# Fitting a nanobody to a DUF6894 family protein

The surface this nanobody covered had two kinds of chemistry: a hydrophobic patch where a helix lay beside beta strands, and a rim rich in acidic side chains. It belonged to a DUF6894 family protein from an uncultured Sphingomonas species, and the sequence used may be just one domain.

Target: MARFYFHLLERGPTFEDHDGIELIDLDAARQQAICSASAVIGAELESGELCVGCRVDITNIAGKTFATVPIKETVKIDAGLRD

Starting nanobody: QVKLQESGGGLVQPGESLTLSCAVSVRSSSRYHAGWYRQAPGKQREMVASIDVFFIIHYLDSVKGRFTVSRDNTKNTVKLQMNSLKPEDTAIYYCNALVREYYTLNNYWGQGTQVTVSS

The predicted pose of the binder on its target:
Amino acid sequence: MARFYFHLLERGPTFEDHDGIELIDLDAARQQAICSASAVIGAELESGELCVGCRVDITNIAGKTFATVPIKETVKIDAGLRD
Amino acid sequence: QVKLQESGGGLVQPGESLTLSCAVSVRSSSRYHAGWYRQAPGKQREMVASIDVFFIIHYLDSVKGRFTVSRDNTKNTVKLQMNSLKPEDTAIYYCNALVREYYTLNNYWGQGTQVTVSS
């Protein structure tokens, strides 16, 4: 178990996570970041504003980055080839 | 500009419930961190509940299990369901939002709504 921090990085100021989440390992943290990115995409599409260049950074409390999840990589768009 | 309007406060007996509502007038609902704060007479304002840009929720320890914050993206409304109210919960409750406006993060506050739990 460790506490991981999830920050939303955009072309402007960063939405910093000051609380963090206790998770079993980094694999769980990556899955949480993917879920978080998907929530942002869903909300942004409803408002008509999508940040394709945004990402979620996973850090410890000291700000060491363990992984990054670009928001565009959590969505697959297949013109005419969807199942 | 962004405006926050609280409603739902009032006078209740211990053990009763109230629902606070905050209308957040934003052009985009997807990029804000919202929360509820409270301030009792003679005390500093304290965070009660927050729901961030990822929809992850945090609570003040003393309200966990009694209060529930939620956010309705289609109505841009943030609600605080307050159950099992105690005299210690008496305070002015403020809605807060940290909103991304292009290249800035701007902090907005409502005017507050009084919650009084009789002793």
């Amino acid at each position: 178990m460790a506490r991981f921090y999830f920050h939303l990085l955009e072309r402007g100021p960063t939405f910093e996570d000051h609380d963090g989440i206790e998770l079993i390992d980094l694999d769980a943290a990556r899955q949480q970041a993917i879920c978080s990115a998907s929530a942002v995409i869903g909300a942004e599409l409803e408002s008509g504003e999508l940040c394709v260049g945004c990402r979620v950074d996973i850090t410890n409390i000291a700000g060491k980055t363990f992984a990054t999840v670009p928001i565009k990589e959590t969505v697959k768009i297949d013109a005419g080839l969807r199942d | 500009q962004v405006k926050l309007q609280e409603s739902g406060g009032g006078l209740v007996q211990p053990g009763e419930s109230l629902t606070l509502s905050c209308a957040v007038s934003v052009r985009s609902s997807s990029r804000y961190h919202a929360g509820w704060y409270r301030q009792a007479p003679g005390k500093q304002r304290e965070m009660v509940a927050s729901i961030d840009v990822f929809f992850i929720i945090h609570y003040l320890d003393s309200v966990k299990g009694r209060f529930t914050v939620s956010r309705d993206n289609t109505k841009n409304t943030v609600k605080l369901q307050m159950n099992s109210l105690k005299p210690e919960d008496t305070a002015i409750y403020y809605c807060n939002a940290l909103v991304r406006e292009y290249y800035t993060l701007n902090n907005y506050w409502g005017q507050g709504t009084q919650v009084t739990v009789s002793s």

All structures and binding effects here were computed, and none was measured.

In the starting model, the binder's CDR2 loop covered the hydrophobic patch with V53, F54 and F55, while R31 in CDR1 and R100 in CDR3 paired with target glutamates. Each mutant was built on the best design so far, called the working design, and its substitutions were carried forward only if the prediction improved.

## 1. F55L + R100N

Introducing F55L + R100N lowered predicted affinity. F55 had rested on target helix residues A39 and A43, and R100 had formed a salt bridge with target E10. Leucine offers less surface and asparagine has no charge, so either could have contributed. The mutant could not be placed reliably, leaving its contacts unknown.

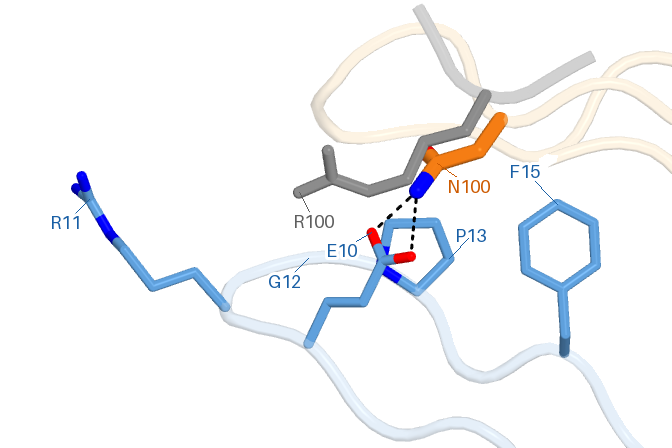
R100N, with the old side chain in gray, the new one in orange, and target residues including E10, P13 and F15 in blue. Throughout, dashed lines are the polar contacts of just the one model drawn; the text counts only contacts that most of the models share.

## 2. V53L + Y102Q

Relative to the working design, V53L + Y102Q was predicted to bind worse. V53 had nestled against target L8 and F15, whereas Y102 in CDR3 had no consistent partner. No dependable pose emerged, but leucine may have been too long for the space valine filled.

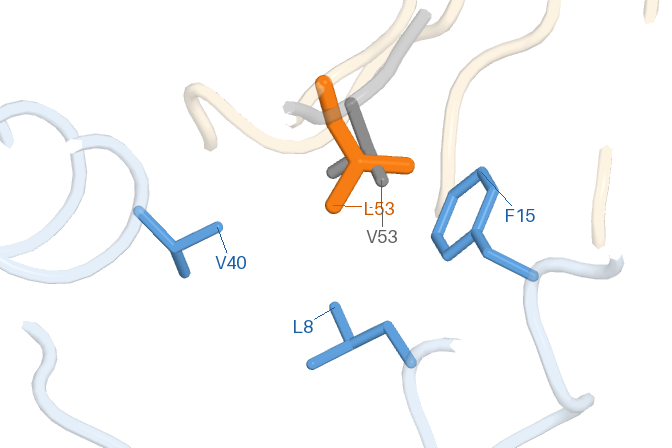
V53L beside target L8, F15 and V40.

## 3. Y32K + H58R + R100K

Modelled engagement of the target by the Y32K + H58R + R100K variant intensified, and it became the working design. In CDR1, Y32 had only grazed target F15, but K32 formed a salt bridge with target E10. In CDR2, R58 kept histidine's contact with target D19, adding a salt bridge to it and a hydrogen bond to the backbone of target G20. K100 preserved the bridge to target E10 and shifted its packing from target F15 to P13.

Elsewhere, binder R31 lost its salt bridges, while binder S29 and N73 reached target E44 and E46, respectively. Better charge pairing with the acidic rim plausibly explained the gain, though no single substitution could be credited.

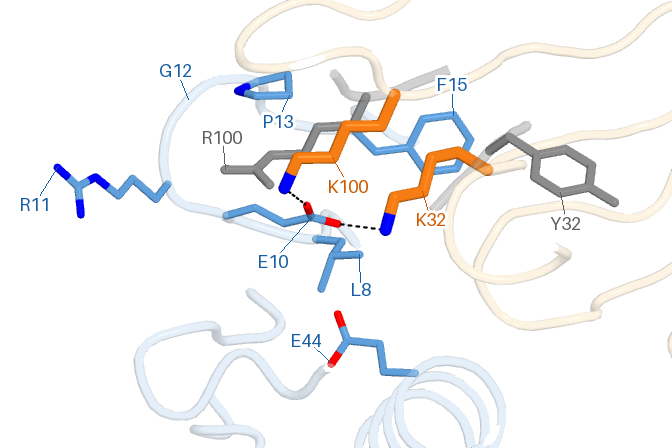
R100K and Y32K among target residues including E10, P13, F15 and E44.

## 4. S29K + R58Y

Introducing S29K + R58Y sharply lowered predicted affinity. S29 in CDR1 had touched target E44, and tyrosine could not reproduce R58's salt bridge with target D19. With no reliable pose, the new lysine's role stayed unclear.

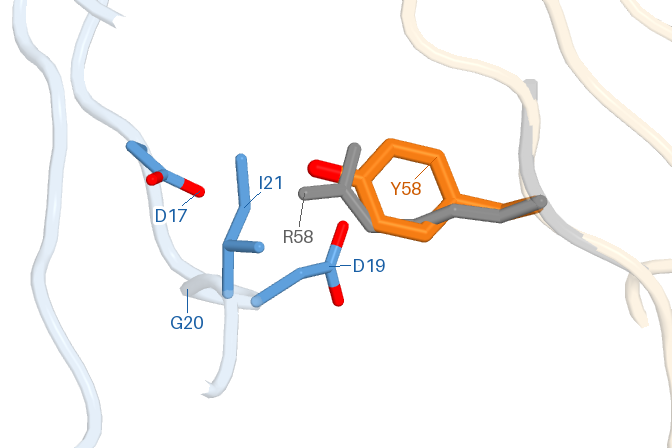
R58Y laid onto the earlier pose, near target D17, D19, G20 and I21.

## 5. F54S + F55Y

Compared with the working design, F54S + F55Y was expected to bind far worse. F54 had sat among target F6, L8, S36, V40 and V56. Serine would probably leave that pocket largely empty, while Y55 would bring a hydroxyl toward the target's helix alanines. No convincing complex formed in the model.

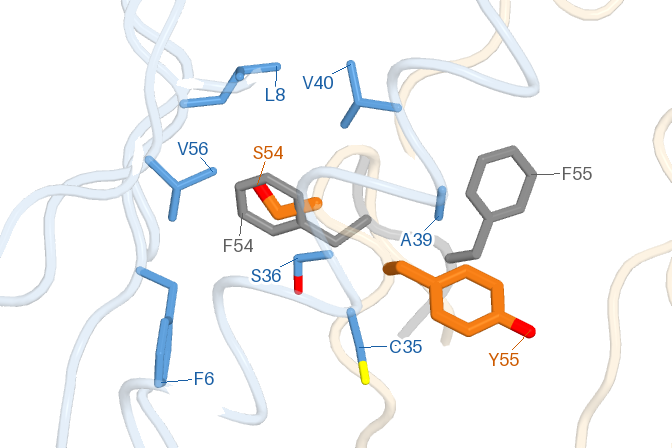
F54S and F55Y with target residues including F6, L8, A39 and V40.

## 6. V53E + L105M

Predicted engagement by the V53E + L105M variant waned steeply, and its placement was uncertain. Glutamate would put a charge against nonpolar target L8 and F15, a likely penalty. L105 in CDR3 had leaned on target P13 and F15, where flexible methionine may have fitted less well.

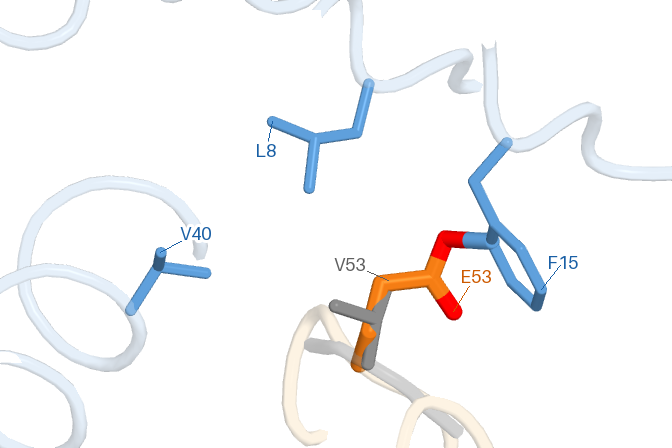
V53E next to target L8, F15 and V40.

## 7. S28D + D52G + V53I

Introducing S28D + D52G + V53I greatly reduced computed affinity and left no trustworthy pose. S28 in CDR1 had brushed target A43 and E46, so aspartate risked repulsion. D52 had no stable contact, but glycine could have loosened CDR2, and isoleucine may have crowded target L8 and F15.

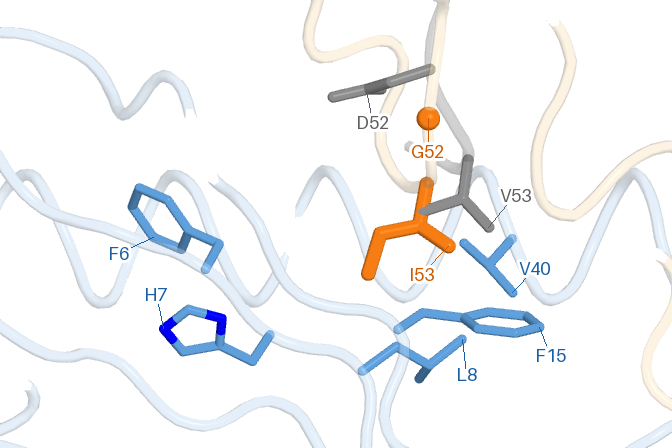
V53I and D52G near target F6, H7, L8, F15 and V40.

## 8. F54H + K100Y

Relative to the working design, F54H + K100Y was predicted to bind much more weakly. Histidine offered a smaller, more polar ring to F54's hydrophobic pocket, and tyrosine removed the charge that had paired with target E10. Either could explain why the model found no clear binding position.

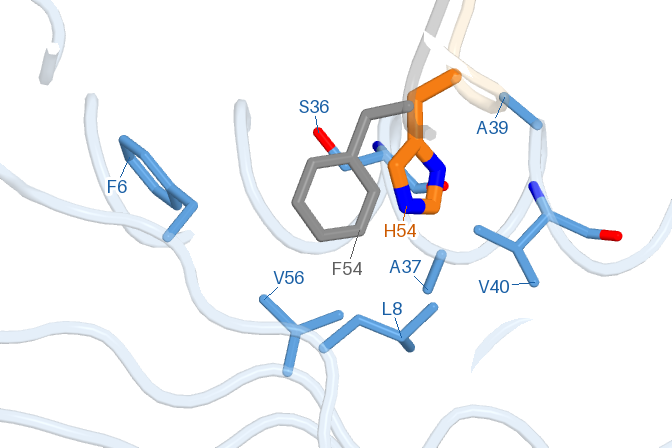
F54H laid onto the earlier pose, amid target residues including F6, L8, V40 and V56.

## 9. S29W + K100W

Modelled engagement by the S29W + K100W variant fell heavily. S29 had lain against target E44, and K100 against target E10 and P13. The new contacts could not be resolved, but bulky, neutral tryptophans seemed poor partners for those acidic sites.

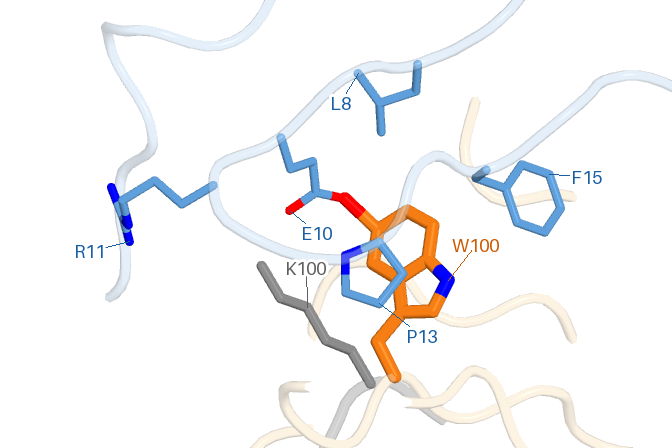
K100W with target L8, E10, R11, P13 and F15.

## 10. R27V + F55T

Introducing R27V + F55T cut predicted affinity severely, with no settled pose. R27 in CDR1 had only skimmed target S47, though its charge may have suited the acidic surroundings. Threonine probably could not cover target A39 and A43 as F55 had.

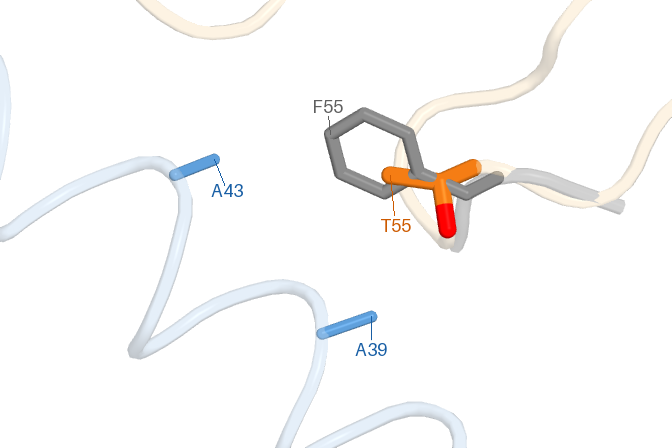
F55T opposite target A39 and A43.

## 11. F54H + T104K

Against the working design, F54H + T104K was expected to bind far worse. T104 in CDR3 had made only glancing contact with target P13. Histidine at position 54 had now accompanied an uncertain pose with two different partners, which pointed toward the pocket without proving it responsible.

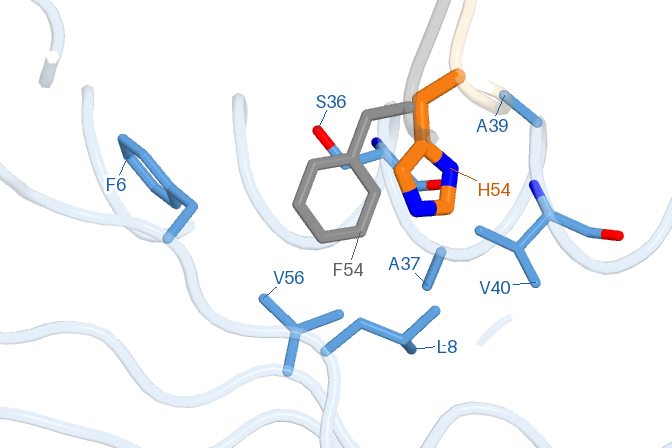
F54H overlaid on the earlier pose, with target residues including F6, L8, S36 and V40.

## 12. S28M + L105V

Predicted engagement by the S28M + L105V variant waned. M28 found no steady partner in place of serine's light touch on the target helix. V105 still met target P13 and F15, perhaps less snugly than leucine. Binder R31 regained bridges to target E10 and E44, while binder K32 lost its bridge and S29 its packing. This exchange did not clearly explain the decline.

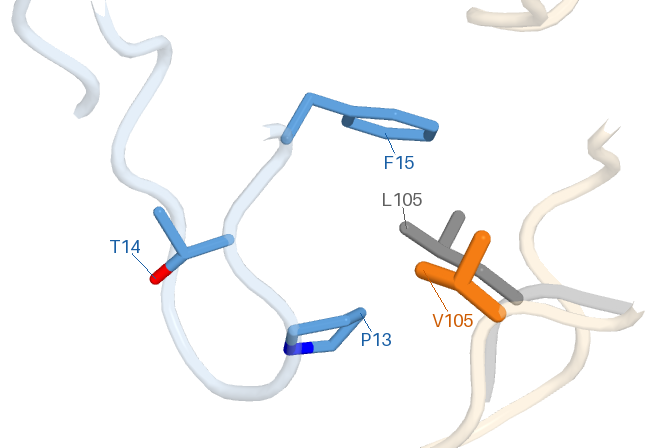
L105V alongside target P13, T14 and F15.

## 13. D52S + F54Q + R58Y

Introducing D52S + F54Q + R58Y lowered computed affinity drastically, and the binder's position became unreliable. D52 had no lasting contact to lose. The likelier costs were polar glutamine in F54's pocket and the removal of R58's charge from beside target D19.

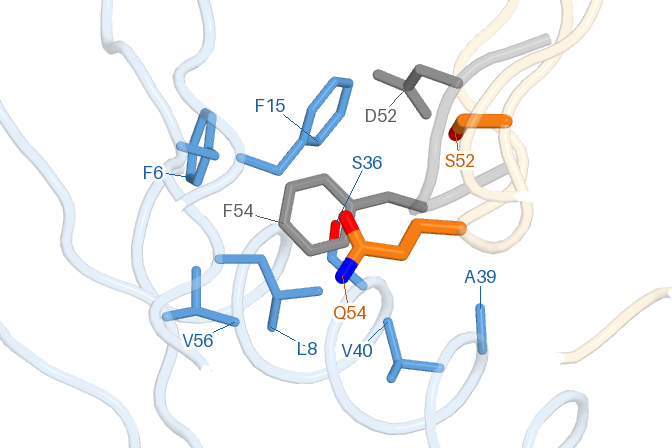
F54Q and D52S laid onto the earlier pose, near target residues including F6, L8, F15 and V40.

## 14. S28G + H33V + V53Q

Relative to the working design, S28G + H33V + V53Q was predicted to bind far worse. H33 in CDR1 and V53 had both pressed against target F15, while S28 was peripheral. Glutamine may have spoiled that nonpolar packing, and glycine may have slackened CDR1, but there was no firm pose to check.

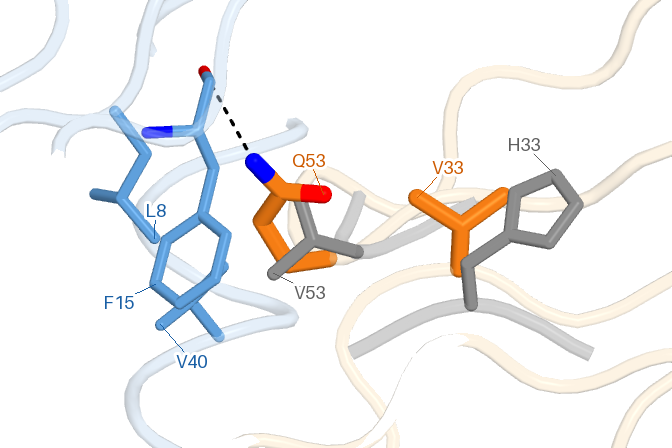
V53Q and H33V around target L8, F15 and V40.

## 15. F54Y + L105I

Modelled engagement by the F54Y + L105I variant dropped sharply, leaving its contacts undefined. Both substitutions were chemically conservative. However, tyrosine's hydroxyl needs room and a hydrogen-bond partner, which F54's pocket may have lacked, and isoleucine would present a different shape to target P13 and F15.

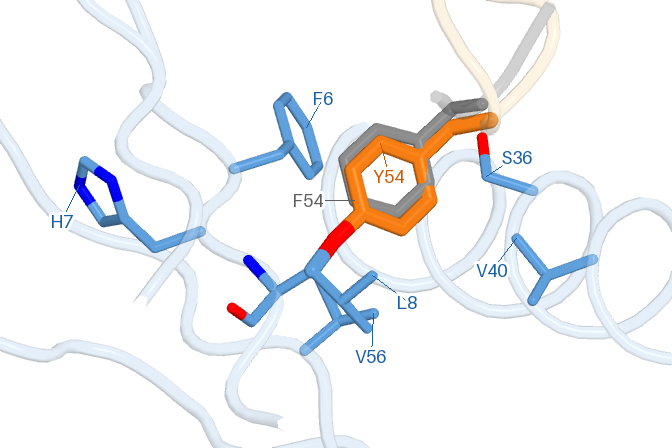
F54Y among target F6, H7, L8, S36, V40 and V56.

## 16. V53Y + I56Q

Introducing V53Y + I56Q greatly lowered predicted affinity. I56 had been only loosely in touch with target I21 and Q32. Crowding of target L8 and F15 by tyrosine seemed the likelier cause, although the model gave no dependable arrangement.

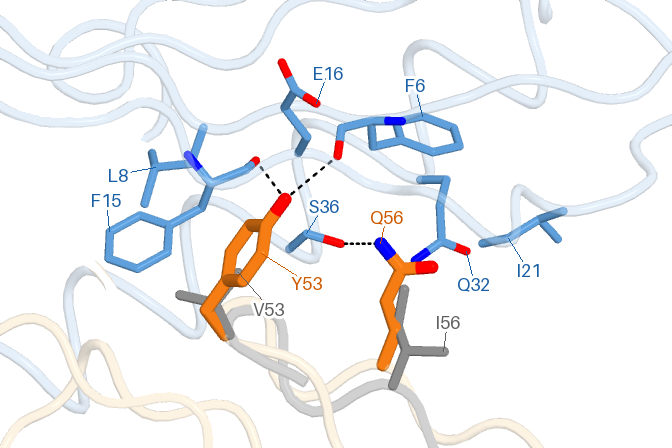
V53Y and I56Q with target residues including L8, F15, I21 and Q32.

## 17. R31K + Y102E

Compared with the working design, R31K + Y102E was predicted to bind better, and both substitutions were kept. Neither residue at position 31 held a steady contact, and E102 merely grazed target G12 and P13, much as tyrosine had grazed P13. Binder F54 gained packing with target F15, and binder I56 with target I21, while binder F55 and N73 lost contacts with target A43 and E46. The substituted residues' own contacts did not explain the gain.

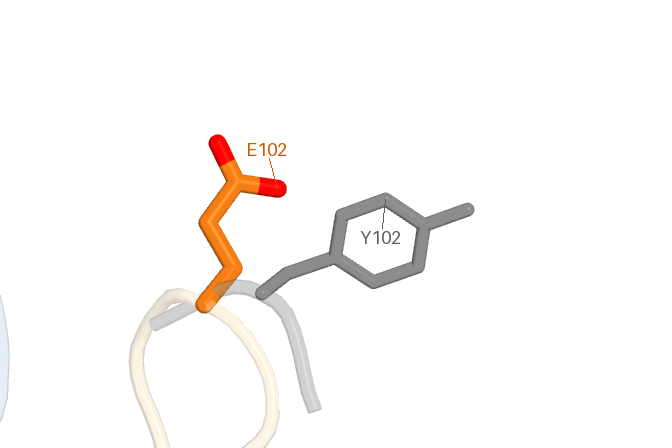
Y102E, with no target residue close enough to be drawn.

## 18. S28P + H33N

Computed engagement by the S28P + H33N variant intensified, making it the working design. S28 had by now come to rest on target A43, with a backbone hydrogen bond to target S47, which P28 only brushed. N33, however, packed against target F15, where histidine's contact had become faint.

CDR1 also rearranged: binder S29 moved from target E44 to E49, and binder K31 reached target L8 and E10 as binder K32 gave up its salt bridge. Proline may have favored this loop shape, but its effect could not be separated from asparagine's.

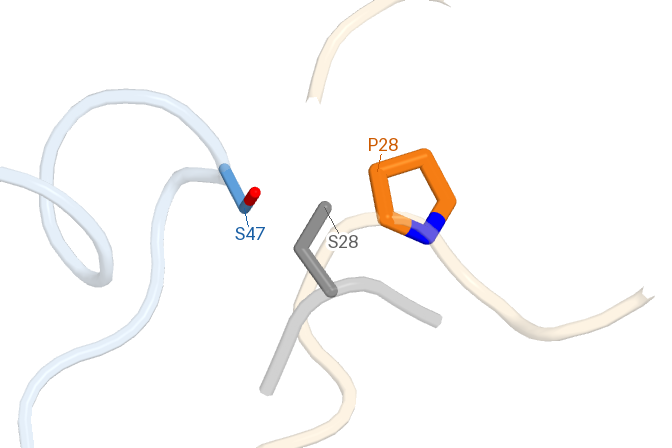
S28P near target S47, with the old binder laid onto the new pose.

## 19. K32I + F54Q + K100Y

Introducing K32I + F54Q + K100Y lowered predicted affinity steeply and yielded no credible pose. K32 had scarcely touched target F15, but F54 had filled the pocket, and K100 had bridged to target E10 while hydrogen bonding to the backbone of target R11 and P13. Replacing both anchors probably accounted for the drop.

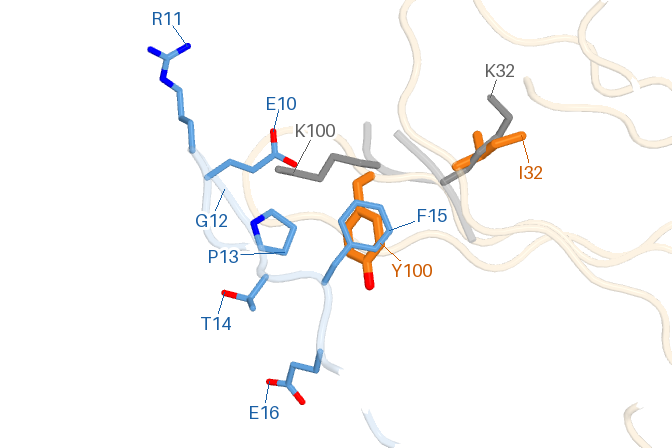
K100Y and K32I laid onto the earlier pose, beside target residues including E10, R11, P13 and F15.

## The resulting design

The best design overall carried S28P + R31K + Y32K + H33N + H58R + R100K + Y102E. It was predicted to bind far better than the start, with moderate confidence in the modelled interface.

Final nanobody: QVKLQESGGGLVQPGESLTLSCAVSVRPSSKKNAGWYRQAPGKQREMVASIDVFFIIRYLDSVKGRFTVSRDNTKNTVKLQMNSLKPEDTAIYYCNALVKEEYTLNNYWGQGTQVTVSS

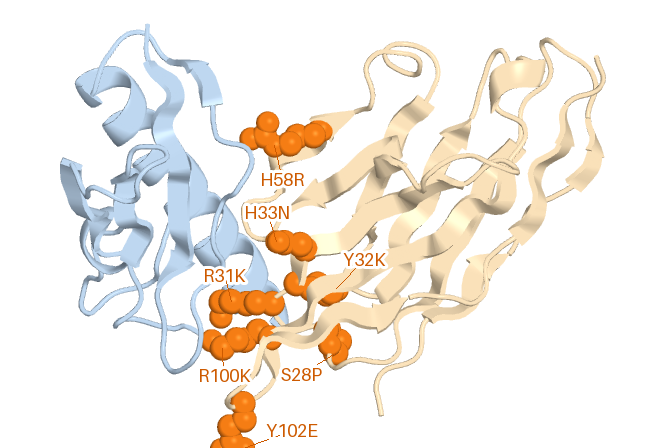
The whole final complex, with the target in pale blue, the binder in pale orange, and side chains that differ from the start as orange spheres.

## What this target wants from a binder

The predictions favored a closely fitted hydrophobic center: binder F54 in the pocket lined by target F6, L8, V40 and V56, compact V53 against target L8 and F15, and aromatic F55 over target A39 and A43. Binder N33, L98 and L105 added packing around target F15.

At the rim, they favored well-placed positive charges. In the final model, binder K100 paired with target E10, binder R58 with target D19, binder K31 with target E10 and E44, and binder R27 with target E49.

The changes to avoid, by these predictions, were polar or resized side chains in the center and neutral replacements for the charges at binder positions 58 and 100. Every mutant that altered binder position 53, 54, 55 or 105 fared worse, even with conservative substitutions. Because substitutions always came in groups, these patterns were firmer than the verdict on any one of them.